Q: The target is an ATP-binding protein from Streptosporangiaceae, and the binder is a nanobody, numbered sequentially along its chain.

Target sequence: MKDDGVPAHVTRAARECAFSLADLPDLREYAAAEALRRGMREDAIGDFLVALNEVATNAVTHGSTKARLTIWSEGPALVVAVHDDGPEWRLEGEPGHDPPPEDATSGMGLWVARMLSSDLHVTTGPGGTTVTMRFRVGQG

Starting nanobody: QLQLVESGGGLVQAGGSMRLSCAASGSVYGAISGWHRQAPGKQRELVAAIKGRLEVYDDSVKGRFTISRDNTKNTVYLQMNSLKVEDTAVYYCAREDGKSFSLVYWGQGTQVTVSS

Modelled complex:
Amino acid sequence: MKDDGVPAHVTRAARECAFSLADLPDLREYAAAEALRRGMREDAIGDFLVALNEVATNAVTHGSTKARLTIWSEGPALVVAVHDDGPEWRLEGEPGHDPPPEDATSGMGLWVARMLSSDLHVTTGPGGTTVTMRFRVGQG
Amino acid sequence: QLQLVESGGGLVQAGGSMRLSCAASGSVYGAISGWHRQAPGKQRELVAAIKGRLEVYDDSVKGRFTISRDNTKNTVYLQMNSLKVEDTAVYYCAREDGKSFSLVYWGQGTQVTVSS
């Protein structure tokens, strides 16, 4: 019996870790292992990691020097939240909802993350910013 | 191949503390080191993991358990404080290859029993 394949339907248990920019490679390796453990297919891992990398990098380069990753399951969805204590975002419209303007270099990472996830939601305010993404995982 | 030996389990009263140790017979460079637990009738689940400086905790143990590592002894520790009856389980240490995902080395397990 493999112990790395806990079915996604089983757990609401959240896994949480704090990270900084230097931890991103280890964070990606852990997140991949956790996503597979929760039922994500191997061929979906690449897109998952790209989305995570964009959101996590933004959190530790533009929001704060430290951030927190939380991973849990909601039915057939893997949910990933990245929180930073940085300054409140001051963006017009929904971040990442539309493609960035042709002349902009900012916002591309969130737009990519939204395109690669099933859902992306941003909550921002004086307590910091949380980006929450959902990814479909395998079903039994 | 790699052998993992857990120690430090036993009986403890609720509210108490216990430290588990997991000694490895050799180094697995770059591995994700972790503690899992399996309560009677339940599936084995991750409790805590460590990779580099990154420490990961299940939400149910955050603030009560601390994972740490001594690389000179190839040993990983789980400090468990404020223990609850719900923490009763067999605890297994593991080493996961972060690049392969199919290689997981397991210890034999150590029983932790928390009595009220």
């Amino acid at each position: 019996m493999k112990d790395d394949g806990v079915p996604a339907h089983v757990t609401r248990a959240a896994r949480e870790c704090a990270f900084s920019l230097a931890d991103l490679p280890d964070l990606r390796e852990y997140a991949a292992a956790e996503a597979l453990r929760r039922g994500m297919r191997e061929d979906a891992i690449g897109d998952f990691l790209v989305a995570l990398n964009e959101v996590a990098t933004n959190a530790v380069t533009h929001g704060s020097t430290k951030a927190r990753l939380t991973i849990w399951s909601e039915g057939p969805a893997l949910v990933v939240a990245v929180h930073d204590d940085g300054p409140e975002w001051r963006l017009e419209g929904e971040p990442g909802h539309d493609p960035p303007p042709e002349d902009a270099t900012s916002g591309m990472g969130l737009w990519v993350a939204r395109m690669l996830s099933s859902d992306l939601h941003v909550t921002t305010g004086p307590g910091g910013t949380t980006v929450t993404m959902r990814f479909r995982v395998g079903q039994g | 191949q790699l052998q993992l030996v857990e120690s430090g389990g036993g009986l403890v009263q609720a509210g108490g503390s216990m430290r588990l140790s997991c000694a490895a017979s050799g180094s697995v460079y770059g591995a994700i080191s972790g503690w899992h637990r399996q309560a009677p009738g339940k599936q084995r689940e991750l409790v805590a993991a460590i990779k580099g400086r990154l420490e990961v905790y299940d939400d149910s143990v955050k603030g009560r358990f601390t994972i740490s590592r001594d690389n000179t002894k190839n040993t990983v520790y789980l400090q468990m404080n404020s223990l609850k009856v719900e923490d009763t389980a067999v605890y297994y240490c593991a080493r996961e290859d972060g690049k392969s995902f199919s290689l997981v080395y397991w210890g034999q397990g150590t029983q932790v029993t928390v009595s009220s």

A: All structures and binding effects here are predictions from scoring computer-generated interfaces, not measurements.

Q: What does p.Leu54Gly/p.Gly98Pro/p.Phe101Leu do to the nanobody?

A: It scores far below the starting design, which remains the parent, the best design so far. In the parent, CDR2 Leu54 rests against target Cys17, Asp26 and Leu27. In CDR3, Gly98 grazes target Glu29, and Phe101 covers the target's helical Ala32, Ala33 and Leu36. The variant cannot be placed reliably, so lost hydrophobic surface is only a possible cause.

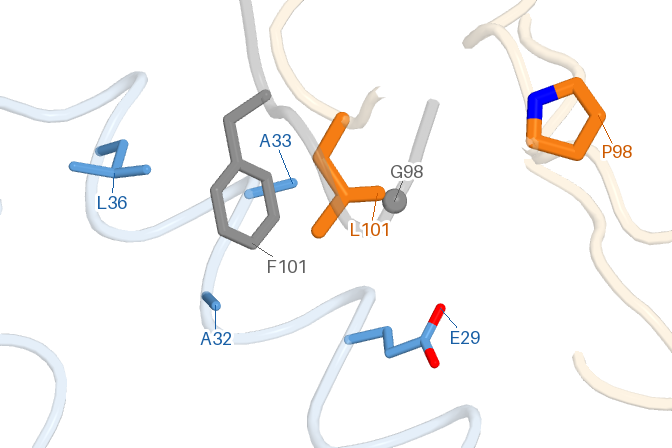
Substitutions p.Gly98Pro/p.Phe101Leu overlaid on the parent's pose, with old side chains gray, new ones orange, and target Glu29, Ala32, Ala33 and Leu36 blue. Each close-up shows one of several predicted models, with close polar atoms joined by dashes; the text goes by what most predictions agree on, which may be fewer bonds.

Q: How does p.Gly52Lys/p.Glu55Tyr/p.Gly98Arg fare?

A: Predicted binding is sharply reduced, with no dependable pose. The parent's Gly52 in CDR2 and Gly98 lightly touch target Asp26 and Glu29 respectively, while its Glu55 skims the target strand from Glu16 to Ala18. Positive charges near those helix acids sound suitable, but long side chains may not fit.

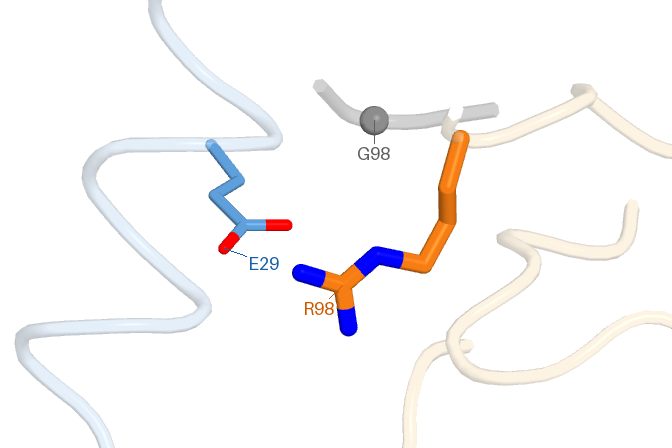
Substitution p.Gly98Arg on the parent's pose, beside target Glu29.

Q: What about p.Ala31Tyr alone?

A: It ranks far worse, and its placement is uncertain. Ala31, in the binder's CDR1, has no consistent contact with the target, so the contacts do not explain the drop.

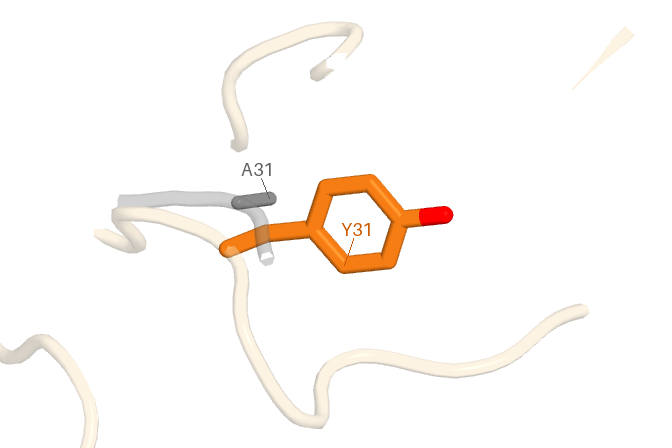
Substitution p.Ala31Tyr on the parent's pose, with no target residue near enough to draw.

Q: And p.Phe101Met?

A: The modelled interface deteriorates severely, leaving no trustworthy pose. This step isolates the binder's ring over target Ala32, Ala33 and Leu36. Methionine is also hydrophobic, but narrow and flexible, which suggests that the patch needs phenylalanine's shape as well as its nonpolar character.

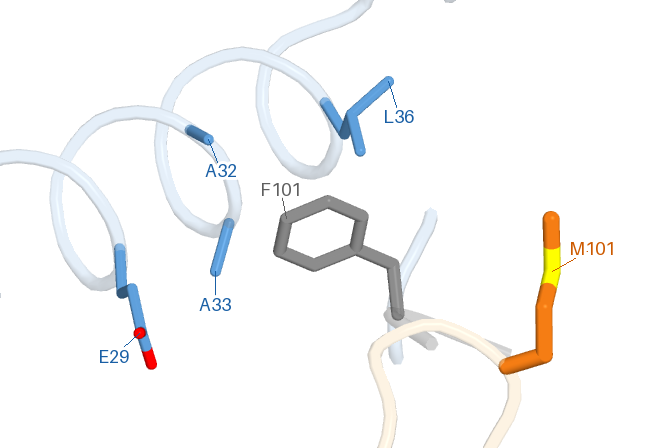
Substitution p.Phe101Met on the parent's pose, with target Glu29, Ala32, Ala33 and Leu36.

Q: What happens with p.Gly52Tyr?

A: It scores far below the parent and has no reliable placement. Binder Gly52 just reaches target Asp26. A ring may crowd that helix, or CDR2 may need a backbone shape that glycine adopts most easily.

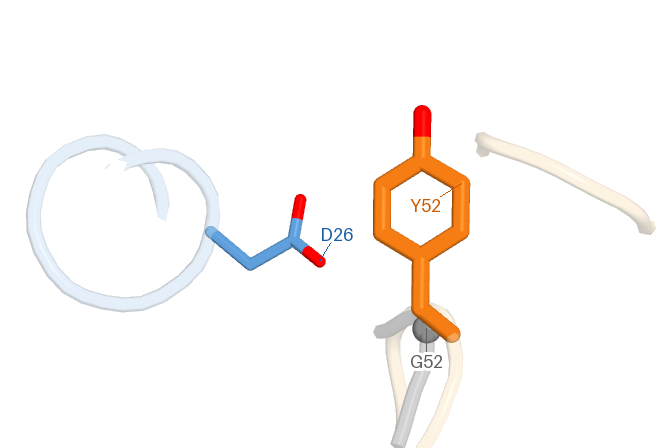
Substitution p.Gly52Tyr on the parent's pose, next to target Asp26.

Q: How does p.Tyr57Glu/p.Asp58Phe/p.Phe101Ile compare?

A: It ranks much worse, without a clear pose. In the parent's CDR2, Tyr57 makes a backbone-to-backbone hydrogen bond with target Glu16, and Asp58 forms a salt bridge with target Arg15. Phenylalanine cannot supply that charge, but the binder also loses its Phe101 ring, so the effects cannot be separated.

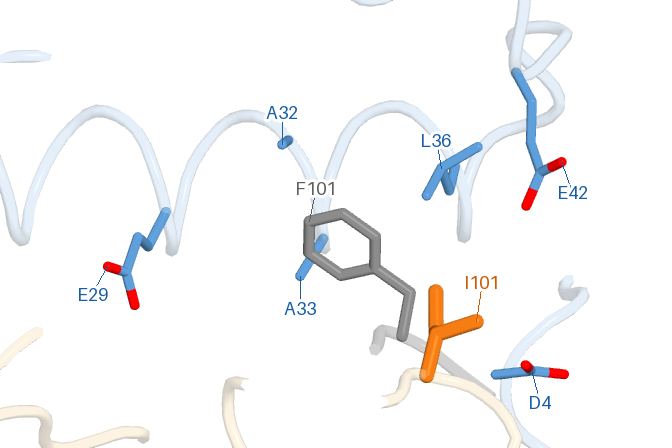
Substitution p.Phe101Ile on the parent's pose, among target residues including Ala32, Ala33 and Leu36.

Q: What comes of p.Arg53His/p.Asp58Tyr/p.Gly98Lys?

A: Predicted binding falls steeply, and the new contacts are uncertain. The parent's CDR2 Arg53 only brushes target Asp23. Removing the acid that pairs with target Arg15 could matter, as could crowding target Glu29 with a lysine.

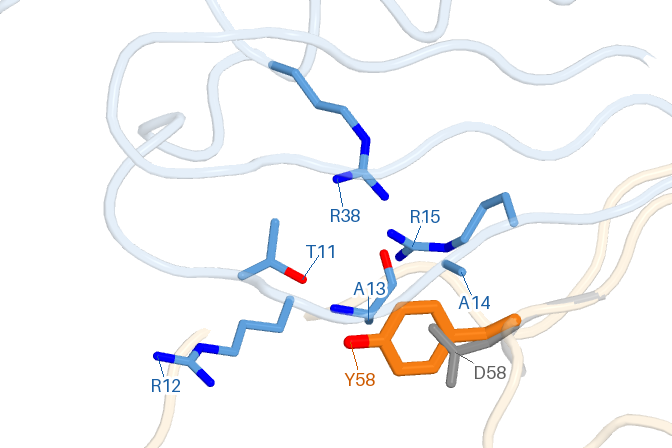
Substitution p.Asp58Tyr on the parent's pose, near target residues including Ala14, Arg15 and Arg38.

Q: And p.Leu54Arg/p.Glu55Lys/p.Asp58Leu?

A: This step scores far lower, with no settled pose. A charge replaces the binder leucine lying against target Cys17 and Leu27, and CDR2 loses two acids, including the partner of target Arg15. Either kind of mismatch might contribute.

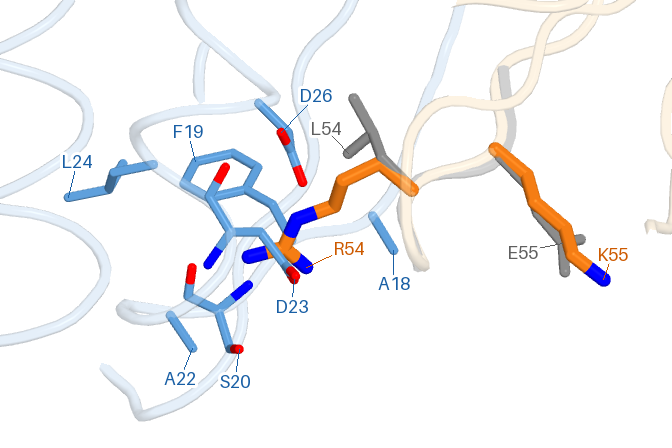
Substitutions p.Leu54Arg/p.Glu55Lys on the parent's pose, with nearby target residues including Ala18, Phe19, Asp23 and Asp26.

Q: Where does p.Leu54Phe/p.Asp58Tyr/p.Gly98His rank?

A: Far below the parent, and it cannot be positioned with confidence. Binder position 54 stays hydrophobic, although a ring may fit poorly where leucine sits between the target's strand and helix. The charge facing target Arg15 and the CDR3 glycine also go, so no single cause emerges.

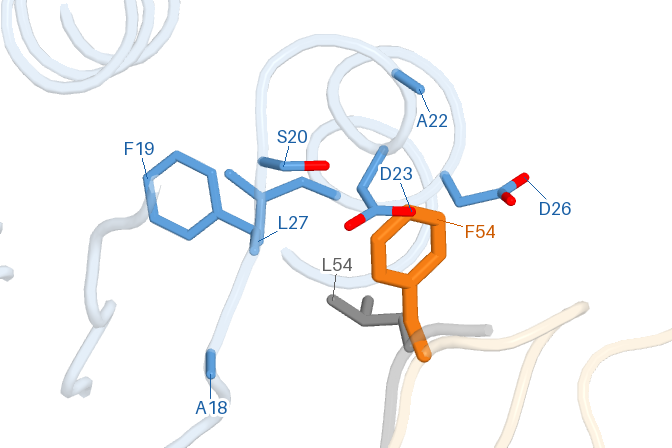
Substitution p.Leu54Phe on the parent's pose, near target residues including Phe19, Asp23, Asp26 and Leu27.

Q: What does p.Gly98His do by itself?

A: Predicted binding is greatly reduced, with no reliable pose. Binder Gly98 hardly meets target Glu29, so its value may lie in small size or flexibility. That would also fit the steps placing proline, arginine or lysine here.

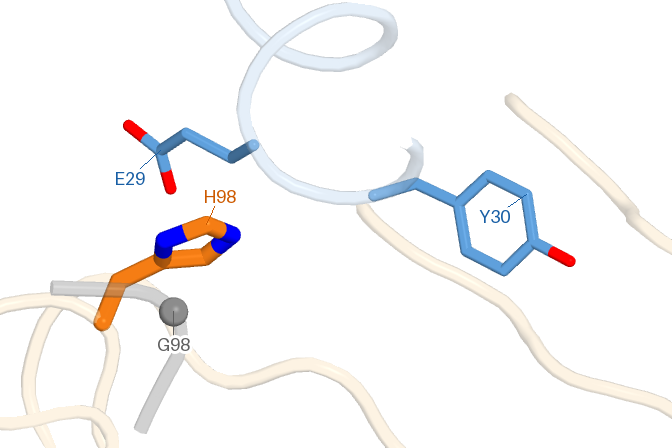
Substitution p.Gly98His on the parent's pose, beside target Glu29 and Tyr30.

Q: How about p.Gly52Leu/p.Tyr57Trp/p.Phe101Tyr?

A: The modelled interface deteriorates badly, and its geometry is uncertain. The binder gains bulk near target Asp26, a larger ring on the residue bonded to target Glu16, and a hydroxyl by the nonpolar patch around target Leu36. Any of these could be unfavorable.

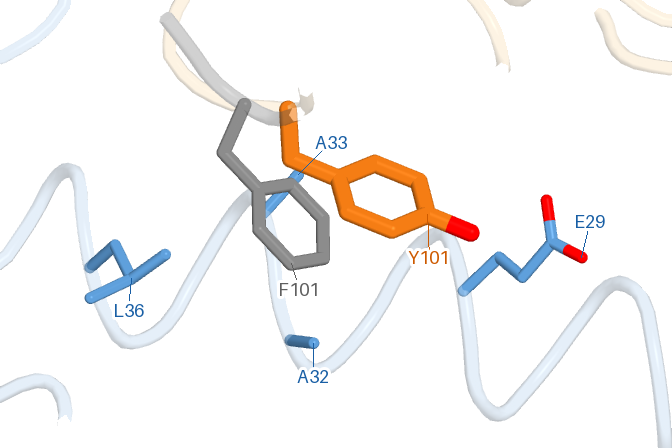
Substitution p.Phe101Tyr on the parent's pose, with target Glu29, Ala32, Ala33 and Leu36.

Q: What is the result of p.Arg53Lys/p.Glu55Thr/p.Phe101Gly?

A: It ranks far worse and lacks a dependable pose. The parent's Arg53 and Glu55 make only glancing contacts, whereas glycine at binder position 101 leaves no side chain to cover target Ala32, Ala33 and Leu36. That is a plausible cause, though it is not isolated here.

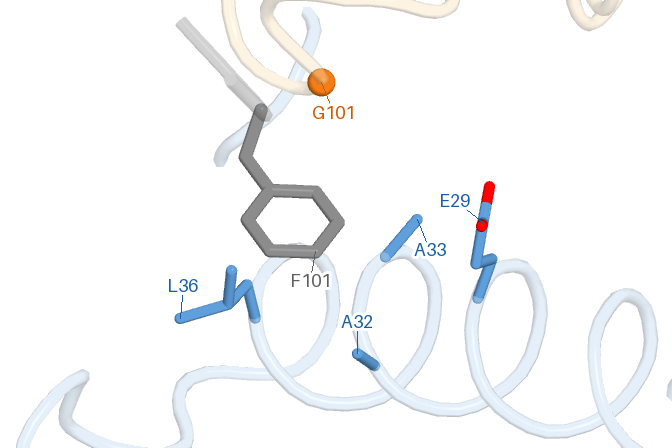
Substitution p.Phe101Gly on the parent's pose, facing target Glu29, Ala32, Ala33 and Leu36.

Q: And p.Lys51Gln/p.Tyr57His/p.Phe101Tyr?

A: The variant scores far below the parent, with uncertain placement. Lys51 in the parent's CDR2 forms salt bridges with target Asp26 and Glu29, which neutral glutamine cannot do. Since binder Tyr57 and Phe101 change too, this does not show that the bridges are needed.

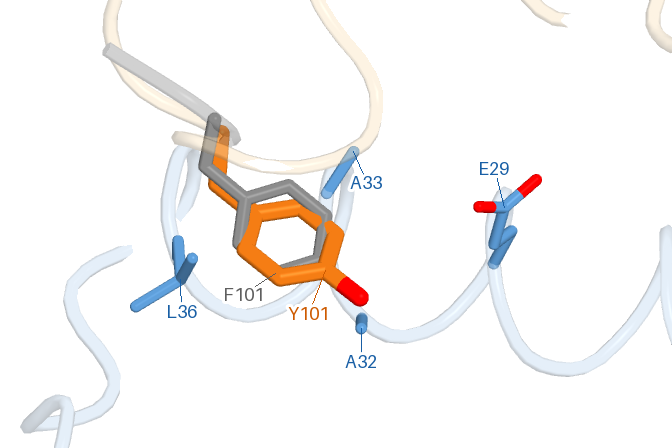
Substitution p.Phe101Tyr with target Glu29, Ala32, Ala33 and Leu36.

Q: What follows from p.Gly52Asn/p.Glu55Tyr/p.Val56Met?

A: Predicted binding is much reduced, so the starting design is still the parent. Its CDR2 Val56 nestles against target Cys17 and Tyr30. A longer methionine may overfill that space, and losing binder Gly52 may strain the loop, but there is no reliable pose to confirm either.

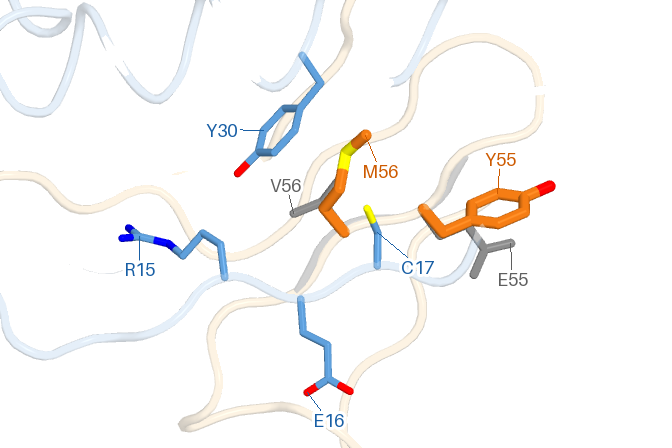
Substitutions p.Glu55Tyr/p.Val56Met on the parent's pose, with target Arg15, Glu16, Cys17 and Tyr30.

Q: What about p.Tyr57Thr?

A: It scores far above the parent and takes its place. Binder residue 57 makes the same backbone hydrogen bond with target Glu16 before and after, so the contacts do not explain the gain. One possibility is that a smaller, uncharged, nonaromatic side chain lets this stretch settle better alongside the target strand.

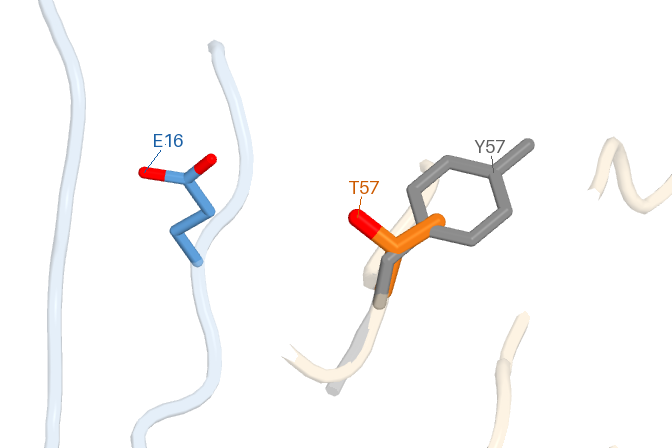
Substitution p.Tyr57Thr beside target Glu16.

Q: How does p.Tyr29Ser/p.Thr57Leu/p.Leu103Asn fare on that parent?

A: The modelled interface improves, and all three substitutions carry forward. Binder Leu57 keeps the backbone bond to target Glu16, so threonine's hydroxyl appears dispensable. Binder positions 29 in CDR1 and 103 in CDR3 have no persistent target contact before or after. The source of the gain is unresolved.

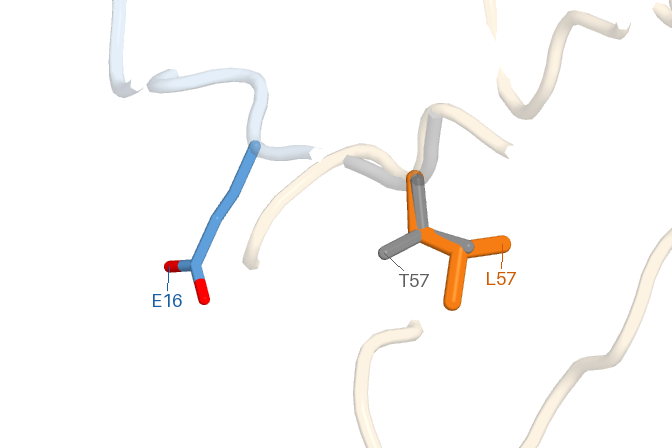
Substitution p.Thr57Leu beside target Glu16.

Q: What does p.Arg53Asn/p.Leu57Phe/p.Phe101Asp do?

A: It ranks far worse, and the parent stays. In this parent, Arg53 forms a salt bridge with target Asp23, whereas Asn53 merely grazes target Asp23 and Asp26. Binder Phe57 retains the backbone bond to target Glu16, but Asp101 loses the hold on target Ala32, Ala33 and Leu36, as expected for a charge facing a nonpolar patch. Elsewhere, binder Ile32 gains contact with target Tyr30, and framework Leu46 loses its backbone hydrogen bond to target Arg15. Several losses may contribute.

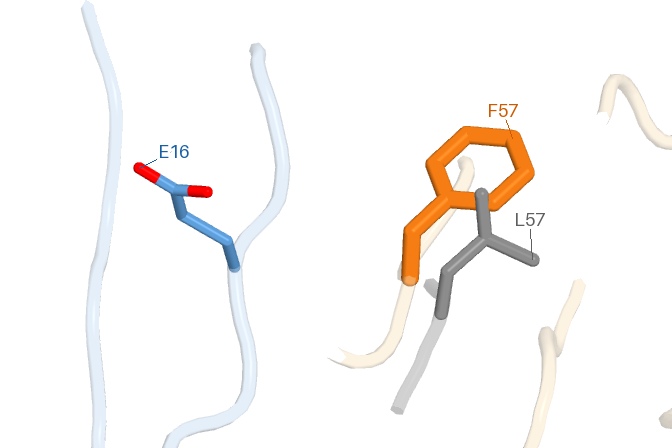
Substitution p.Leu57Phe beside target Glu16.

Q: And p.Ala31Tyr/p.Lys51Leu/p.Leu57Ile?

A: Predicted binding is improved, making this the new parent. Binder Leu51 lies against target Asp26 and Glu29 in place of lysine's salt bridges, perhaps using the carbon portions of those side chains. Binder Ile57 keeps the backbone bond to target Glu16. Binder Tyr31, like alanine, has no steady contact, and although very damaging alone in the starting design, it is tolerated in this combination. None of the three can take the credit individually.

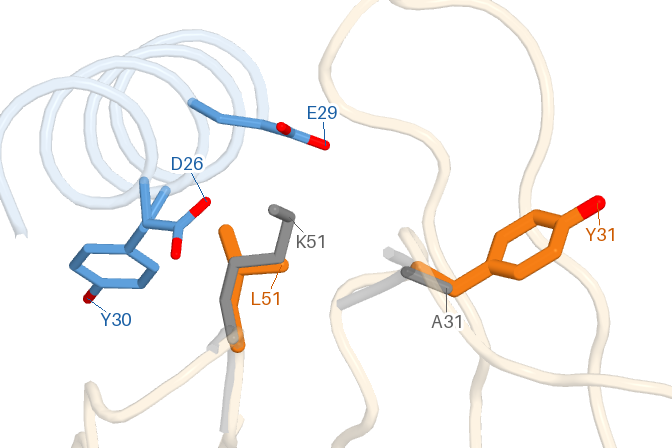
Substitutions p.Ala31Tyr/p.Lys51Leu with target Asp26, Glu29 and Tyr30.

Q: Which design ranks best overall?

A: That parent, which ranks far above the start and has a confidently predicted interface. Relative to the start, it carries p.Tyr29Ser/p.Ala31Tyr/p.Lys51Leu/p.Tyr57Ile/p.Leu103Asn.

Its sequence: QLQLVESGGGLVQAGGSMRLSCAASGSVSGYISGWHRQAPGKQRELVAAILGRLEVIDDSVKGRFTISRDNTKNTVYLQMNSLKVEDTAVYYCAREDGKSFSNVYWGQGTQVTVSS

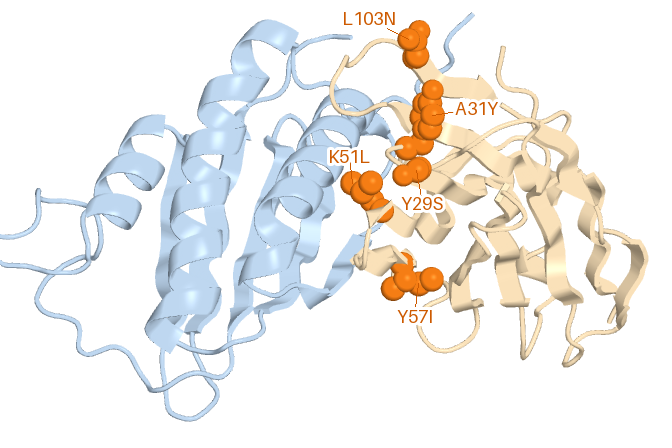
The whole final complex, with the target pale blue, the binder pale orange and side chains that differ from the start as orange spheres.

Q: What does this target want from a binder?

A: Along the target's strand and adjoining loop, the predictions favor backbone hydrogen bonds from binder Ile57 to target Glu16 and from binder Asp59 to target Ala14, with framework Leu46 against target Arg15. Binder Asp58, Lys62 and Glu96 supply opposite charges for target Arg15, Glu16 and Arg37 respectively. At binder position 57, the better designs carry threonine, leucine or isoleucine, though only threonine's advantage over tyrosine is isolated.

Toward the helical surface, they favor fitted hydrophobic side chains: binder Leu51 against target Asp26 and Glu29, binder Leu54 against target Phe19 and Leu27, binder Val56 against target Cys17 and Tyr30, and binder Phe101 against target Ala32, Leu36 and Ile45.

They disfavor replacing binder Phe101, even with another hydrophobic residue, or adding bulk at binder Gly52 and Gly98. Replacing binder Leu54, Val56 or Asp58 also looks unfavorable, although that evidence comes only from combined substitutions.